User: The target is a DUF6894 domain-containing protein from Chelatococcus, possibly just one domain of it: MRYYFHLSTGREIVLDDCGLERSDLDEVRIEVMQAIEELRDENPFANWDGWRFDVTDATGSRLFSVFLTTPLH

The starting binder is an antibody Fv: VH: QVQLVQSGAEVKKPGASVKVSCKASGYLFAFFQRNWVRQATGQGLEWMGGMQPIPFDTGYAQKFQGRVTMTTNTAISTAYMELSSLRSEDTAVYYCVRRRLKKNEGDYVRFLDPWGQGTLVTVSS VL: QSVLTQPPSASGTPGQRVTISCSGSSSNDDTVSVSWYQQLPGTAPKLLIYSANKRPSGVPDRFSGSKSGTSASLAIGGLQSEDEADYYCAASDQDSIFSAVFGGGTRLTVL

Here is the predicted structure of the unmutated complex.
């Protein structure tokens, strides 16, 4: 199944036009959490308040959302 | 699992510009830093600069200041490197690479992985 | 401006252990985050070692790295013919997210 990973705030959105093929949603959740960890590590001075991933299917239906400020454990 | 796929080889005349593209195979990696490294035939690796997409910022090697521009279109997971005022000594393979940064007990660990396949740019009269 | 010095060549026979050095400049403390890259003929470089001594998944354990002072070393145990390649060290300034410098490279010949 192809999943789309949109990055957004209340003021702007970066749409994912590519998506990723993955076998199940649990795999996708793990990848989103790993990406958030890496984004925060690679941008240690960035303010991520209000930023989130919105994960959708190919129809655009939202499957889940995760804020970039989510505690990492 | 991330692949960086670069645009094809180019032949340019001195004084022209070249713009090389680099598409990441996974959208999640579109938000991470790209570096550009070049290698002339039979020579070593030369770091040209880096770009982070969000928040957007760049840093260029002094040698390329004023000639290089690195940009991104995150919606299509594609980074670009443009080099202007080309000379014959700019003939090289140009690599796109992801630069990773990890925290390690108060220090930052930086490394380059994965690498694109490279783009040959030939500058000749 | 950091400079990383590598020997231009190295050689060994199959089964031997070979080391390749990477020495920092006289300013001597900003190479903490050394990484090593293997470049097989006609291919892109590939990450071999990061953080001086850490191996990414898929790299055989016969490749190892170490660091002492301003110097780093790559060791290749159980040398194989497919290890014939160019090897580069690289480092970054601790305080910069964009800087990098490469060593001049070492051509390893397997005899």
């Amino acid at each position: 199944m192809r999943y789309y990973f949109h990055l957004s705030t209340g003021r702007e959105i970066v749409l994912d036009d590519c998506g990723l093929e993955r076998s199940d949603l649990d795999e996708v959740r793990i990848e989103v959490m790993q990406a958030i960890e890496e984004l925060r590590d690679e941008n240690p001075f960035a303010n991520w308040d209000g930023w989130r991933f919105d994960v959708t299917d190919a129809t655009g239906s939202r499957l889940f959302s995760v804020f970039l400020t989510t505690p990492l454990h | 699992q991330v692949q960086l796929v670069q645009s094809g080889a180019e032949v340019k005349k001195p004084g022209a510009s070249v713009k090389v593209s680099c598409k990441a195979s996974g959208y999640l990696f579109a938000f991470f830093q790209r570096n550009w490294v070049r290698q002339a035939t039979g020579q070593g690796l030369e770091w040209m600069g880096g770009m982070q997409p969000i928040p957007f910022d760049t840093g260029y090697a002094q040698k390329f200041q004023g000639r290089v521009t690195m940009t991104t279109n995150t919606a299509i997971s594609t980074a670009y490197m443009e080099l202007s005022s080309l000379r014959s000594e700019d003939t090289a393979v140009y690599y796109c690479v992801r630069r990773r940064l990890k925290k390690n007990e108060g220090d930052y660990v930086r490394f380059l992985d994965p690498w694109g396949q490279g783009t040959l740019v030939t500058v000749s009269s | 401006q950091s400079v990383l010095t590598q020997p231009p060549s190295a050689s060994g026979t199959p089964g031997q252990r070979v080391t390749i050095s990477c020495s920092g400049s006289s300013s001597n403390d900003d190479t903490v985050s050394v990484s090593w890259y293997q470049q097989l003929p006609g291919t892109a470089p590939k990450l071999l070692i990061y953080s001086a001594n850490k191996r990414p998944s898929g790299v055989p354990d016969r490749f190892s790295g170490s660091k002492s002072g301003t110097s780093a070393s790559l060791a290749i145990g159980g040398l194989q013919s497919e290890d014939e390649a160019d090897y580069y060290c690289a480092a970054s300034d601790q305080d910069s997210i964009f800087s990098a410098v490469f060593g001049g490279g070492t051509r390893l010949t397997v005899l």

Where does it sit?

Advisor: It covers helix residues A35, E38, L39, D41 and E42, strand residues such as L7, V14 and F53, and loop residues including W48 and W51. All structures and binding effects here are computed, not measured. H: and L: mark the binder's heavy and light chains, each numbered sequentially; unprefixed residues are the target's. Each trial builds on the reference, the best design so far.

User: H:F32 packs against A35, E38 and L39, H:P55 grazes N43 and A46, and H:R98 forms a salt bridge with E38. How would H:F32V, H:P55K and H:R98Y change engagement?

Advisor: They weaken predicted engagement, leaving no reliable pose. Losing both an aromatic ring and a charge pair at the helix may be responsible.

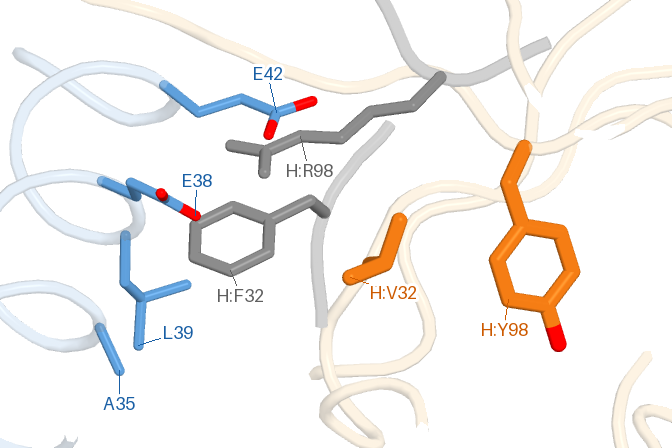
H:F32V and H:R98Y near A35, E38, L39 and E42, with old side chains gray, new ones orange and target residues blue. These views use one predicted model apiece and draw its polar contacts as dashes; a bond that most other predictions lack is treated as absent in the text.

User: H:Y27 rests on F5, and H:Y108 brushes D41. Should I expect H:Y27W with H:Y108S to boost binding?

Advisor: No, expect a decline. The model cannot place this variant with confidence, so the cause stays unclear.

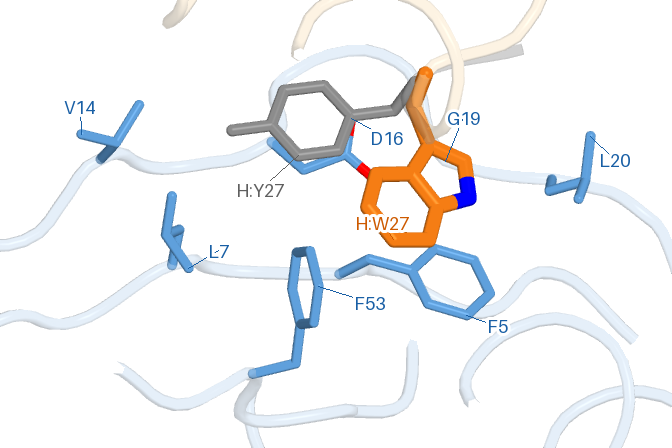
H:Y27W beside F5, L7, V14 and F53.

User: H:L28 contacts F5, L20, A35 and F53, H:L101 contacts D41 and E42, and L:S96 has no stable partner. Any benefit from H:L28R, H:L101Y and L:S96K?

Advisor: Yes, a predicted benefit, and this becomes the reference. The binder shifts: H:R28 touches A35 and takes over the E38 salt bridge from H:R98, while H:F31 leaves L7 for A35, E38 and L39. H:Y101 packs against E42 and P44, with a backbone hydrogen bond to E42. L:K96 makes no lasting contact. Arginine plausibly suits this acidic helix, though no mutation is tested alone.

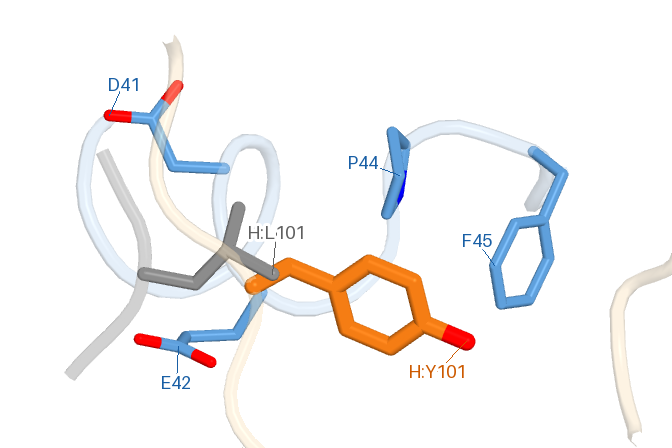
H:L101Y with D41, E42, P44 and F45.

User: H:R100 lies against E42 in a salt bridge, and L:I97 rests on F45. If built, would the H:R100Y, L:I97S variant beat the reference?

Advisor: Probably not; it is predicted to fall far short, with no dependable pose. Tyrosine cannot replace the positive charge, and serine offers F45 little surface; either could matter.

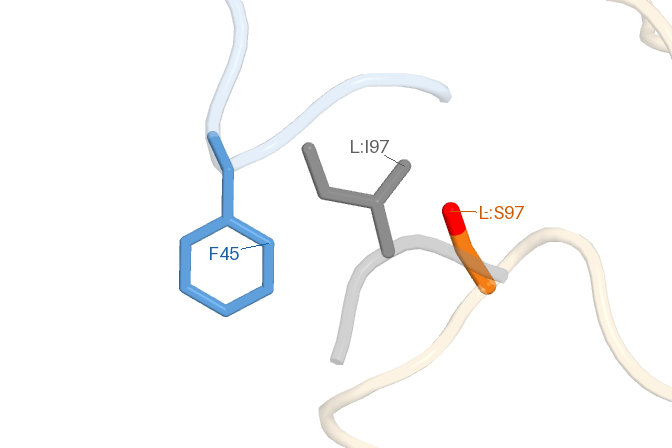
L:I97S next to F45.

User: H:F31 contacts A35, E38, L39 and F53 and makes a backbone hydrogen bond to N43. H:P55 sits on W48 and W51. Do H:F31Y and H:P55N make a weaker binder?

Advisor: Yes, much weaker in the prediction, and its placement is uncertain. Proline stacks well on tryptophan, which polar asparagine may not reproduce, but the two effects are not separated.

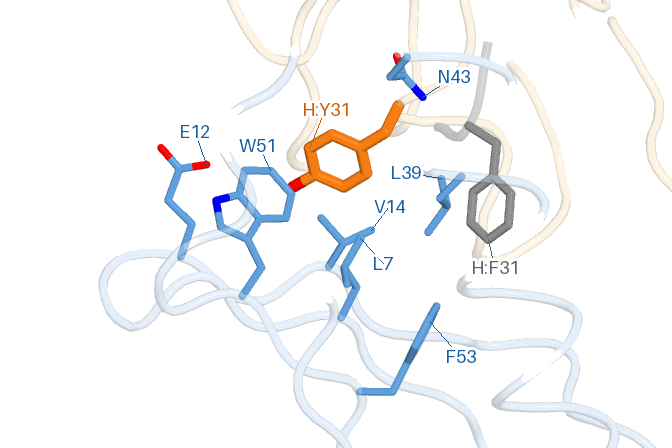
H:F31Y among L7, V14, L39, N43 and F53.

User: H:Y27 now has no steady partner, H:A30 grazes V14, and H:F32 packs against E38 and E42. Is the H:Y27T, H:A30G, H:F32W variant predicted to bind more strongly?

Advisor: No, it appears to bind more weakly. H:T27 and H:G30 make no stable contacts, and H:W32 only skims E42 and N43. The binder moves, H:R28 trading E38 for D16 and H:F31 sliding from A35 and E38 toward L7 and V14. Tryptophan may be too bulky beside the helix.

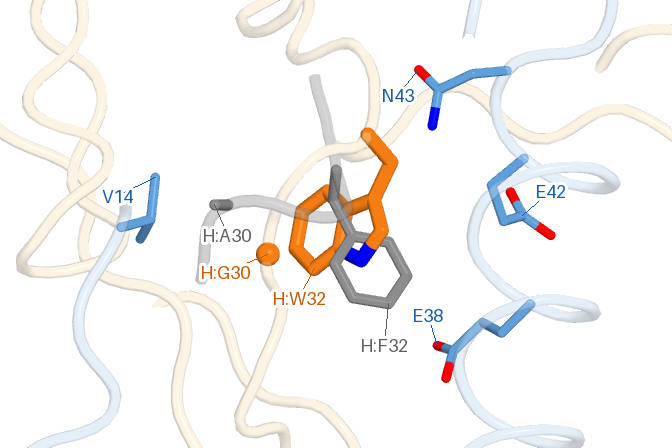
H:F32W and H:A30G near V14, E38, E42 and N43.

User: H:R100 pairs with E42, and H:Y108 now lies on D41 and P44. How would H:R100N and H:Y108S change engagement?

Advisor: They sharply weaken predicted engagement, and no convincing pose emerges. Both replacements tried at H:R100 remove its charge, suggesting that the salt bridge matters, although losing the tyrosine ring could also contribute.

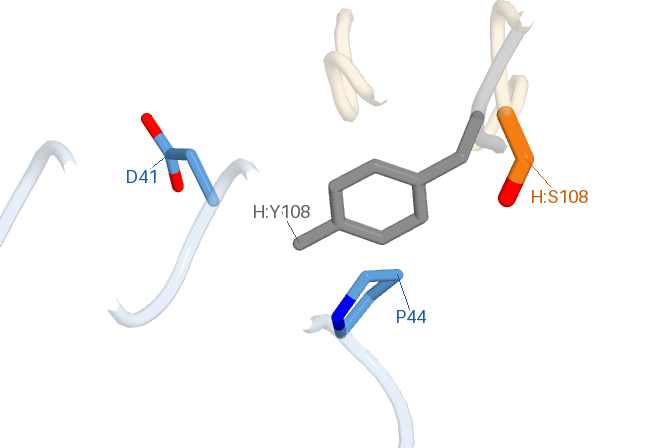
H:Y108S by D41 and P44, with the variant laid onto the earlier design's pose.

User: H:F31 lies against the helix and F53, while H:I54 contacts L7, V14, W48 and W51. Should I expect a boost from H:F31Y with H:I54V?

Advisor: No, expect a steep decline, without a trustworthy pose. These changes add only a hydroxyl and remove a methyl group, and the contacts do not explain the drop.

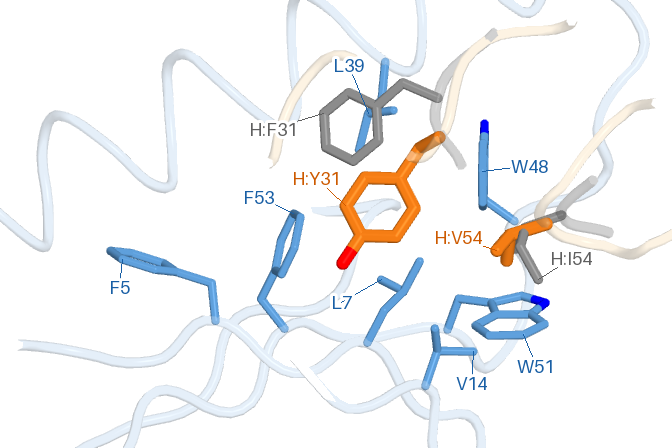
H:F31Y and H:I54V amid L7, V14, L39, W48, W51 and F53.

User: H:R28 touches A35 and pairs with E38, and H:F31 spans A35, E38, L39 and F53. Any benefit from H:R28Y and H:F31I?

Advisor: None; the pair is a predicted liability. In a shifted pose, H:Y28 takes over the former H:F31 patch and hydrogen-bonds to E38. H:I31 moves to L7, L39 and W48, and H:I54 loses V14 and W48. The new ring may displace the binder more than it adds grip.

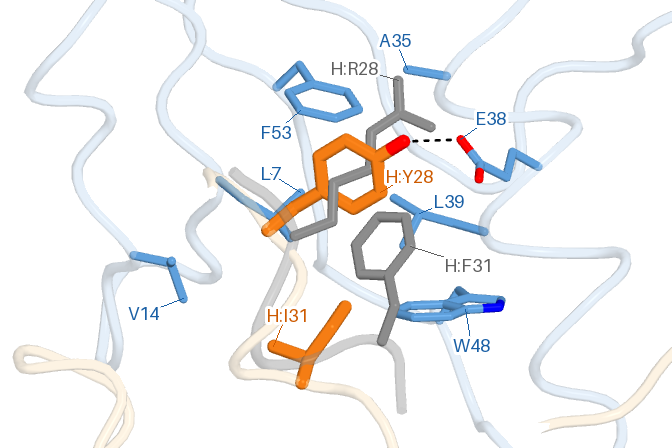
H:F31I and H:R28Y near A35, E38, L39, W48 and F53, with the old binder laid onto the new pose.

User: H:F31 holds that same patch, and L:I97 touches F45. Would a variant with H:F31Y and L:I97Q outdo the reference?

Advisor: Most likely, yes; it is predicted to bind better and becomes the reference. H:Y31 keeps the phenylalanine's contacts, including the backbone bond to N43, and L:Q97 still meets F45. H:Q52 gains N43, and H:R28 switches from E38 to D16. Since H:F31Y also appears in two losing variants, its effect seems to depend on the accompanying mutations.

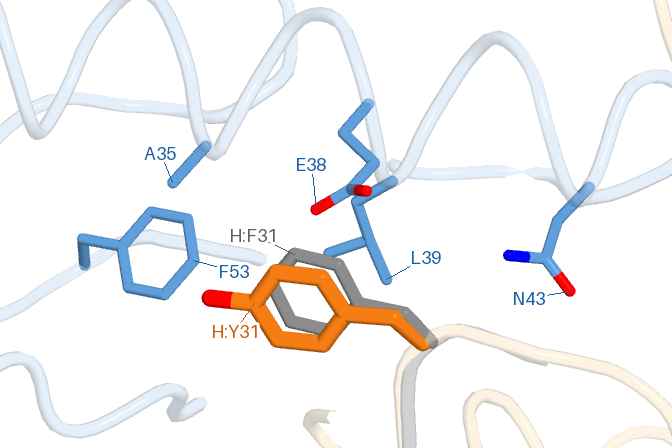
H:F31Y with A35, E38, L39, N43 and F53.

User: H:I54 contacts L7, V14, W48 and W51. H:Y101 packs against E42 and P44, with its backbone bonded to E42. Do H:I54V and H:Y101F weaken the binder?

Advisor: No, it is predicted to be stronger, and both carry forward into the reference. H:V54 gives up only V14. H:F101 keeps the tyrosine's contacts, so the hydroxyl looks dispensable. H:Y31 and H:V54 now coexist despite faring badly together earlier, and the contacts do not explain the gain.

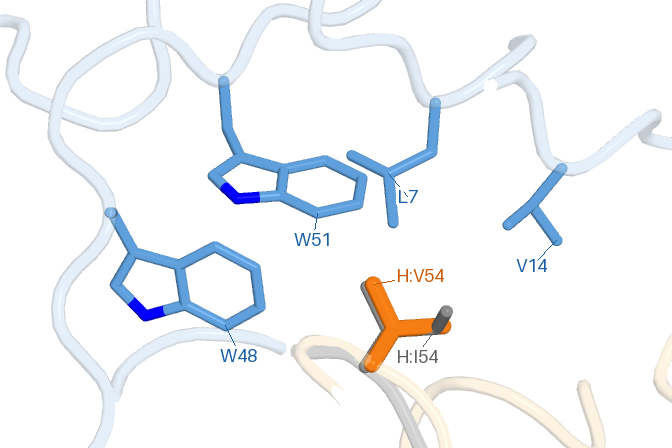
H:I54V beside L7, V14, W48 and W51.

User: H:Q52 rests on N43, and H:P55 on A46, W48 and W51. Is the H:Q52S, H:P55H variant predicted to bind more strongly?

Advisor: No, it appears to bind more weakly. H:S52 hardly reaches N43, H:H55 keeps only W51, and H:V54 trades L7 for N43. Serine is probably too short, and histidine may fit the tryptophan pair less snugly than proline.

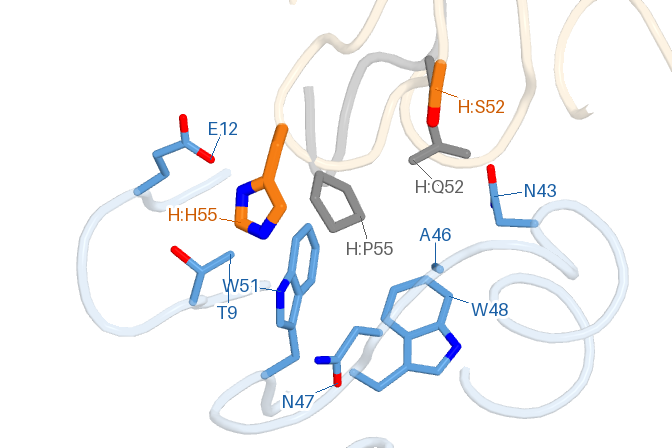
H:P55H and H:Q52S near N43, A46, W48 and W51.

User: H:F32 now touches E42, and H:V54 contacts L7, W48 and W51. How would H:F32W and H:V54I change engagement?

Advisor: They greatly weaken predicted engagement. H:I54 regains V14, but H:W32 finds no steady partner, H:P55 loses W51, and H:Y31 drifts toward L7, losing E38 and its bond to N43. Both tryptophan variants loosen the contact at H:32, hinting at a poor fit.

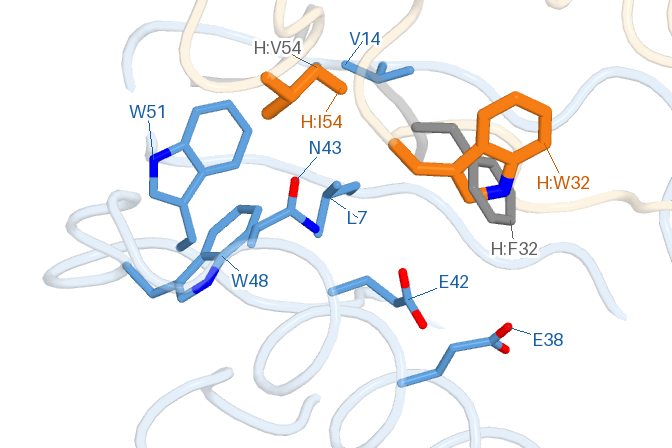
H:V54I and H:F32W with L7, V14, E42, W48 and W51.

User: H:Y31 contacts E38, L39 and F53 and bonds to N43, H:F32 touches E42, and L:D95 grazes F45. Should I expect a boost from H:Y31H, H:F32M and L:D95Y?

Advisor: No, expect a large decline. The binder repositions, leaving H:H31 only L7, and H:R100 stops packing against E42. H:M32 reaches E38, L39 and E42, while L:Y95 still just brushes F45. The smaller, more polar histidine may fill the H:Y31 patch poorly.

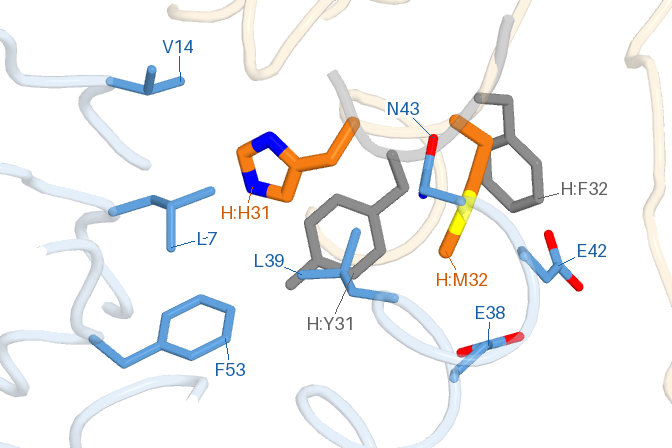
H:Y31H and H:F32M near L7, E38, L39, E42 and F53.

User: H:R28 pairs with D16, and H:Q52 lies on N43. Any benefit from H:R28S and H:Q52Y?

Advisor: None; they are a major predicted liability. H:S28 has no lasting contact. H:Y52 keeps N43 and hydrogen-bonds to the E42 backbone, but H:Y31 loses E38, F53 and its N43 bond. The new bond apparently cannot offset those losses and the missing salt bridge.

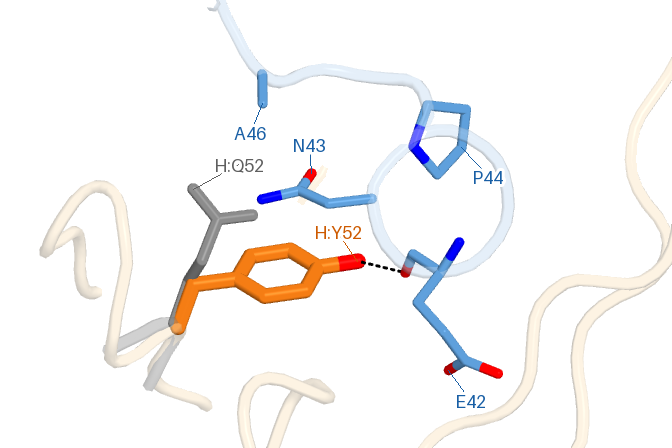
H:Q52Y beside E42, N43, P44 and A46.

User: H:Q52 touches N43, and L:Q97 touches F45. If built, would the H:Q52M, L:Q97Y variant beat the reference?

Advisor: Probably not; it is predicted to fall far behind. Yet H:M52 keeps N43, and L:Y97 keeps F45 while packing against and hydrogen-bonding to N43. The contacts do not account for this result.

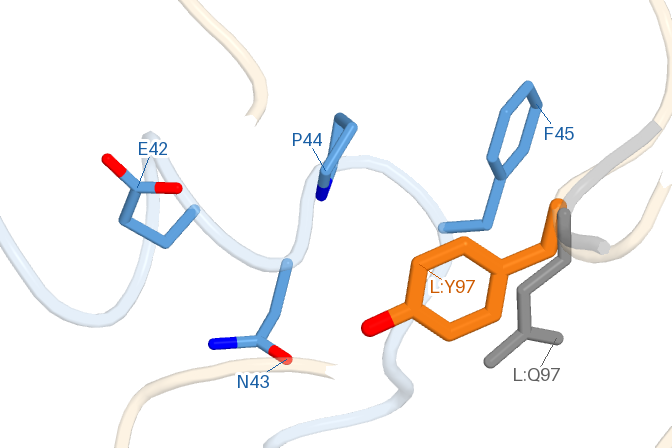
L:Q97Y with E42, N43, P44 and F45.

User: H:F32 meets E42, H:Y108 covers D41 and P44, and L:Q97 meets F45. Do H:F32M, H:Y108G and L:Q97V make a weaker binder?

Advisor: Yes, far weaker by prediction. H:G108 loses its contacts, H:M32 moves to E38, and L:V97 touches N43 and F45. As the pose shifts, H:Y31 loses E38 and its N43 bond, and H:V54 loses W48. Removing the H:Y108 ring may take away a brace.

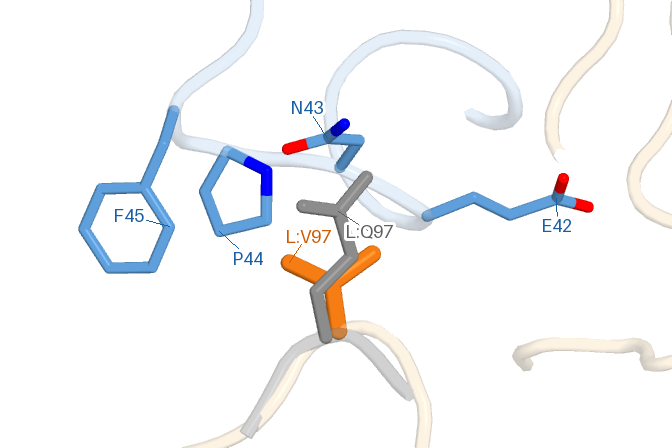
L:Q97V near N43 and F45, with the old binder laid onto the new pose.

User: Which design is best overall?

Advisor: The one carrying H:L28R, H:F31Y, H:I54V, H:L101F, L:S96K and L:I97Q. It has a confidently modelled interface and is predicted to bind far better than the start: VH: QVQLVQSGAEVKKPGASVKVSCKASGYRFAYFQRNWVRQATGQGLEWMGGMQPVPFDTGYAQKFQGRVTMTTNTAISTAYMELSSLRSEDTAVYYCVRRRFKKNEGDYVRFLDPWGQGTLVTVSS VL: QSVLTQPPSASGTPGQRVTISCSGSSSNDDTVSVSWYQQLPGTAPKLLIYSANKRPSGVPDRFSGSKSGTSASLAIGGLQSEDEADYYCAASDQDKQFSAVFGGGTRLTVL

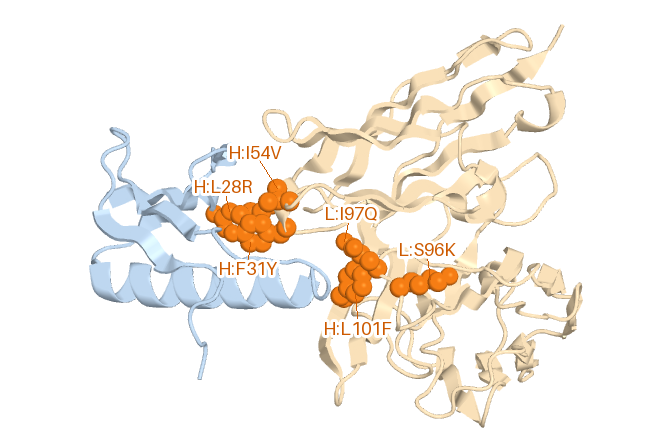
The whole final complex, with the target pale blue, the binder pale orange and side chains that differ from the start as orange spheres.

User: What does this target want from a binder?

Advisor: The predictions favor arginines facing its acidic residues, H:R28 at D16 and H:R100 at E42. They favor tyrosine or phenylalanine at H:31 against E38, L39 and F53, with a backbone bond to N43, and compact nonpolar residues, H:V54 and H:P55, on W48 and W51. Aromatic rings at H:32, H:101 and H:108 cover D41, E42 and P44, while glutamines at H:52 and L:97 meet N43 and F45.

They disfavor removing either arginine, shrinking H:Y108, replacing H:P55 with polar residues, and putting tryptophan at H:32. Extra contacts alone do not ensure a predicted gain, and several losing variants pull H:31 off E38 toward L7. Because every trial combines mutations, these preferences for individual positions remain inferences.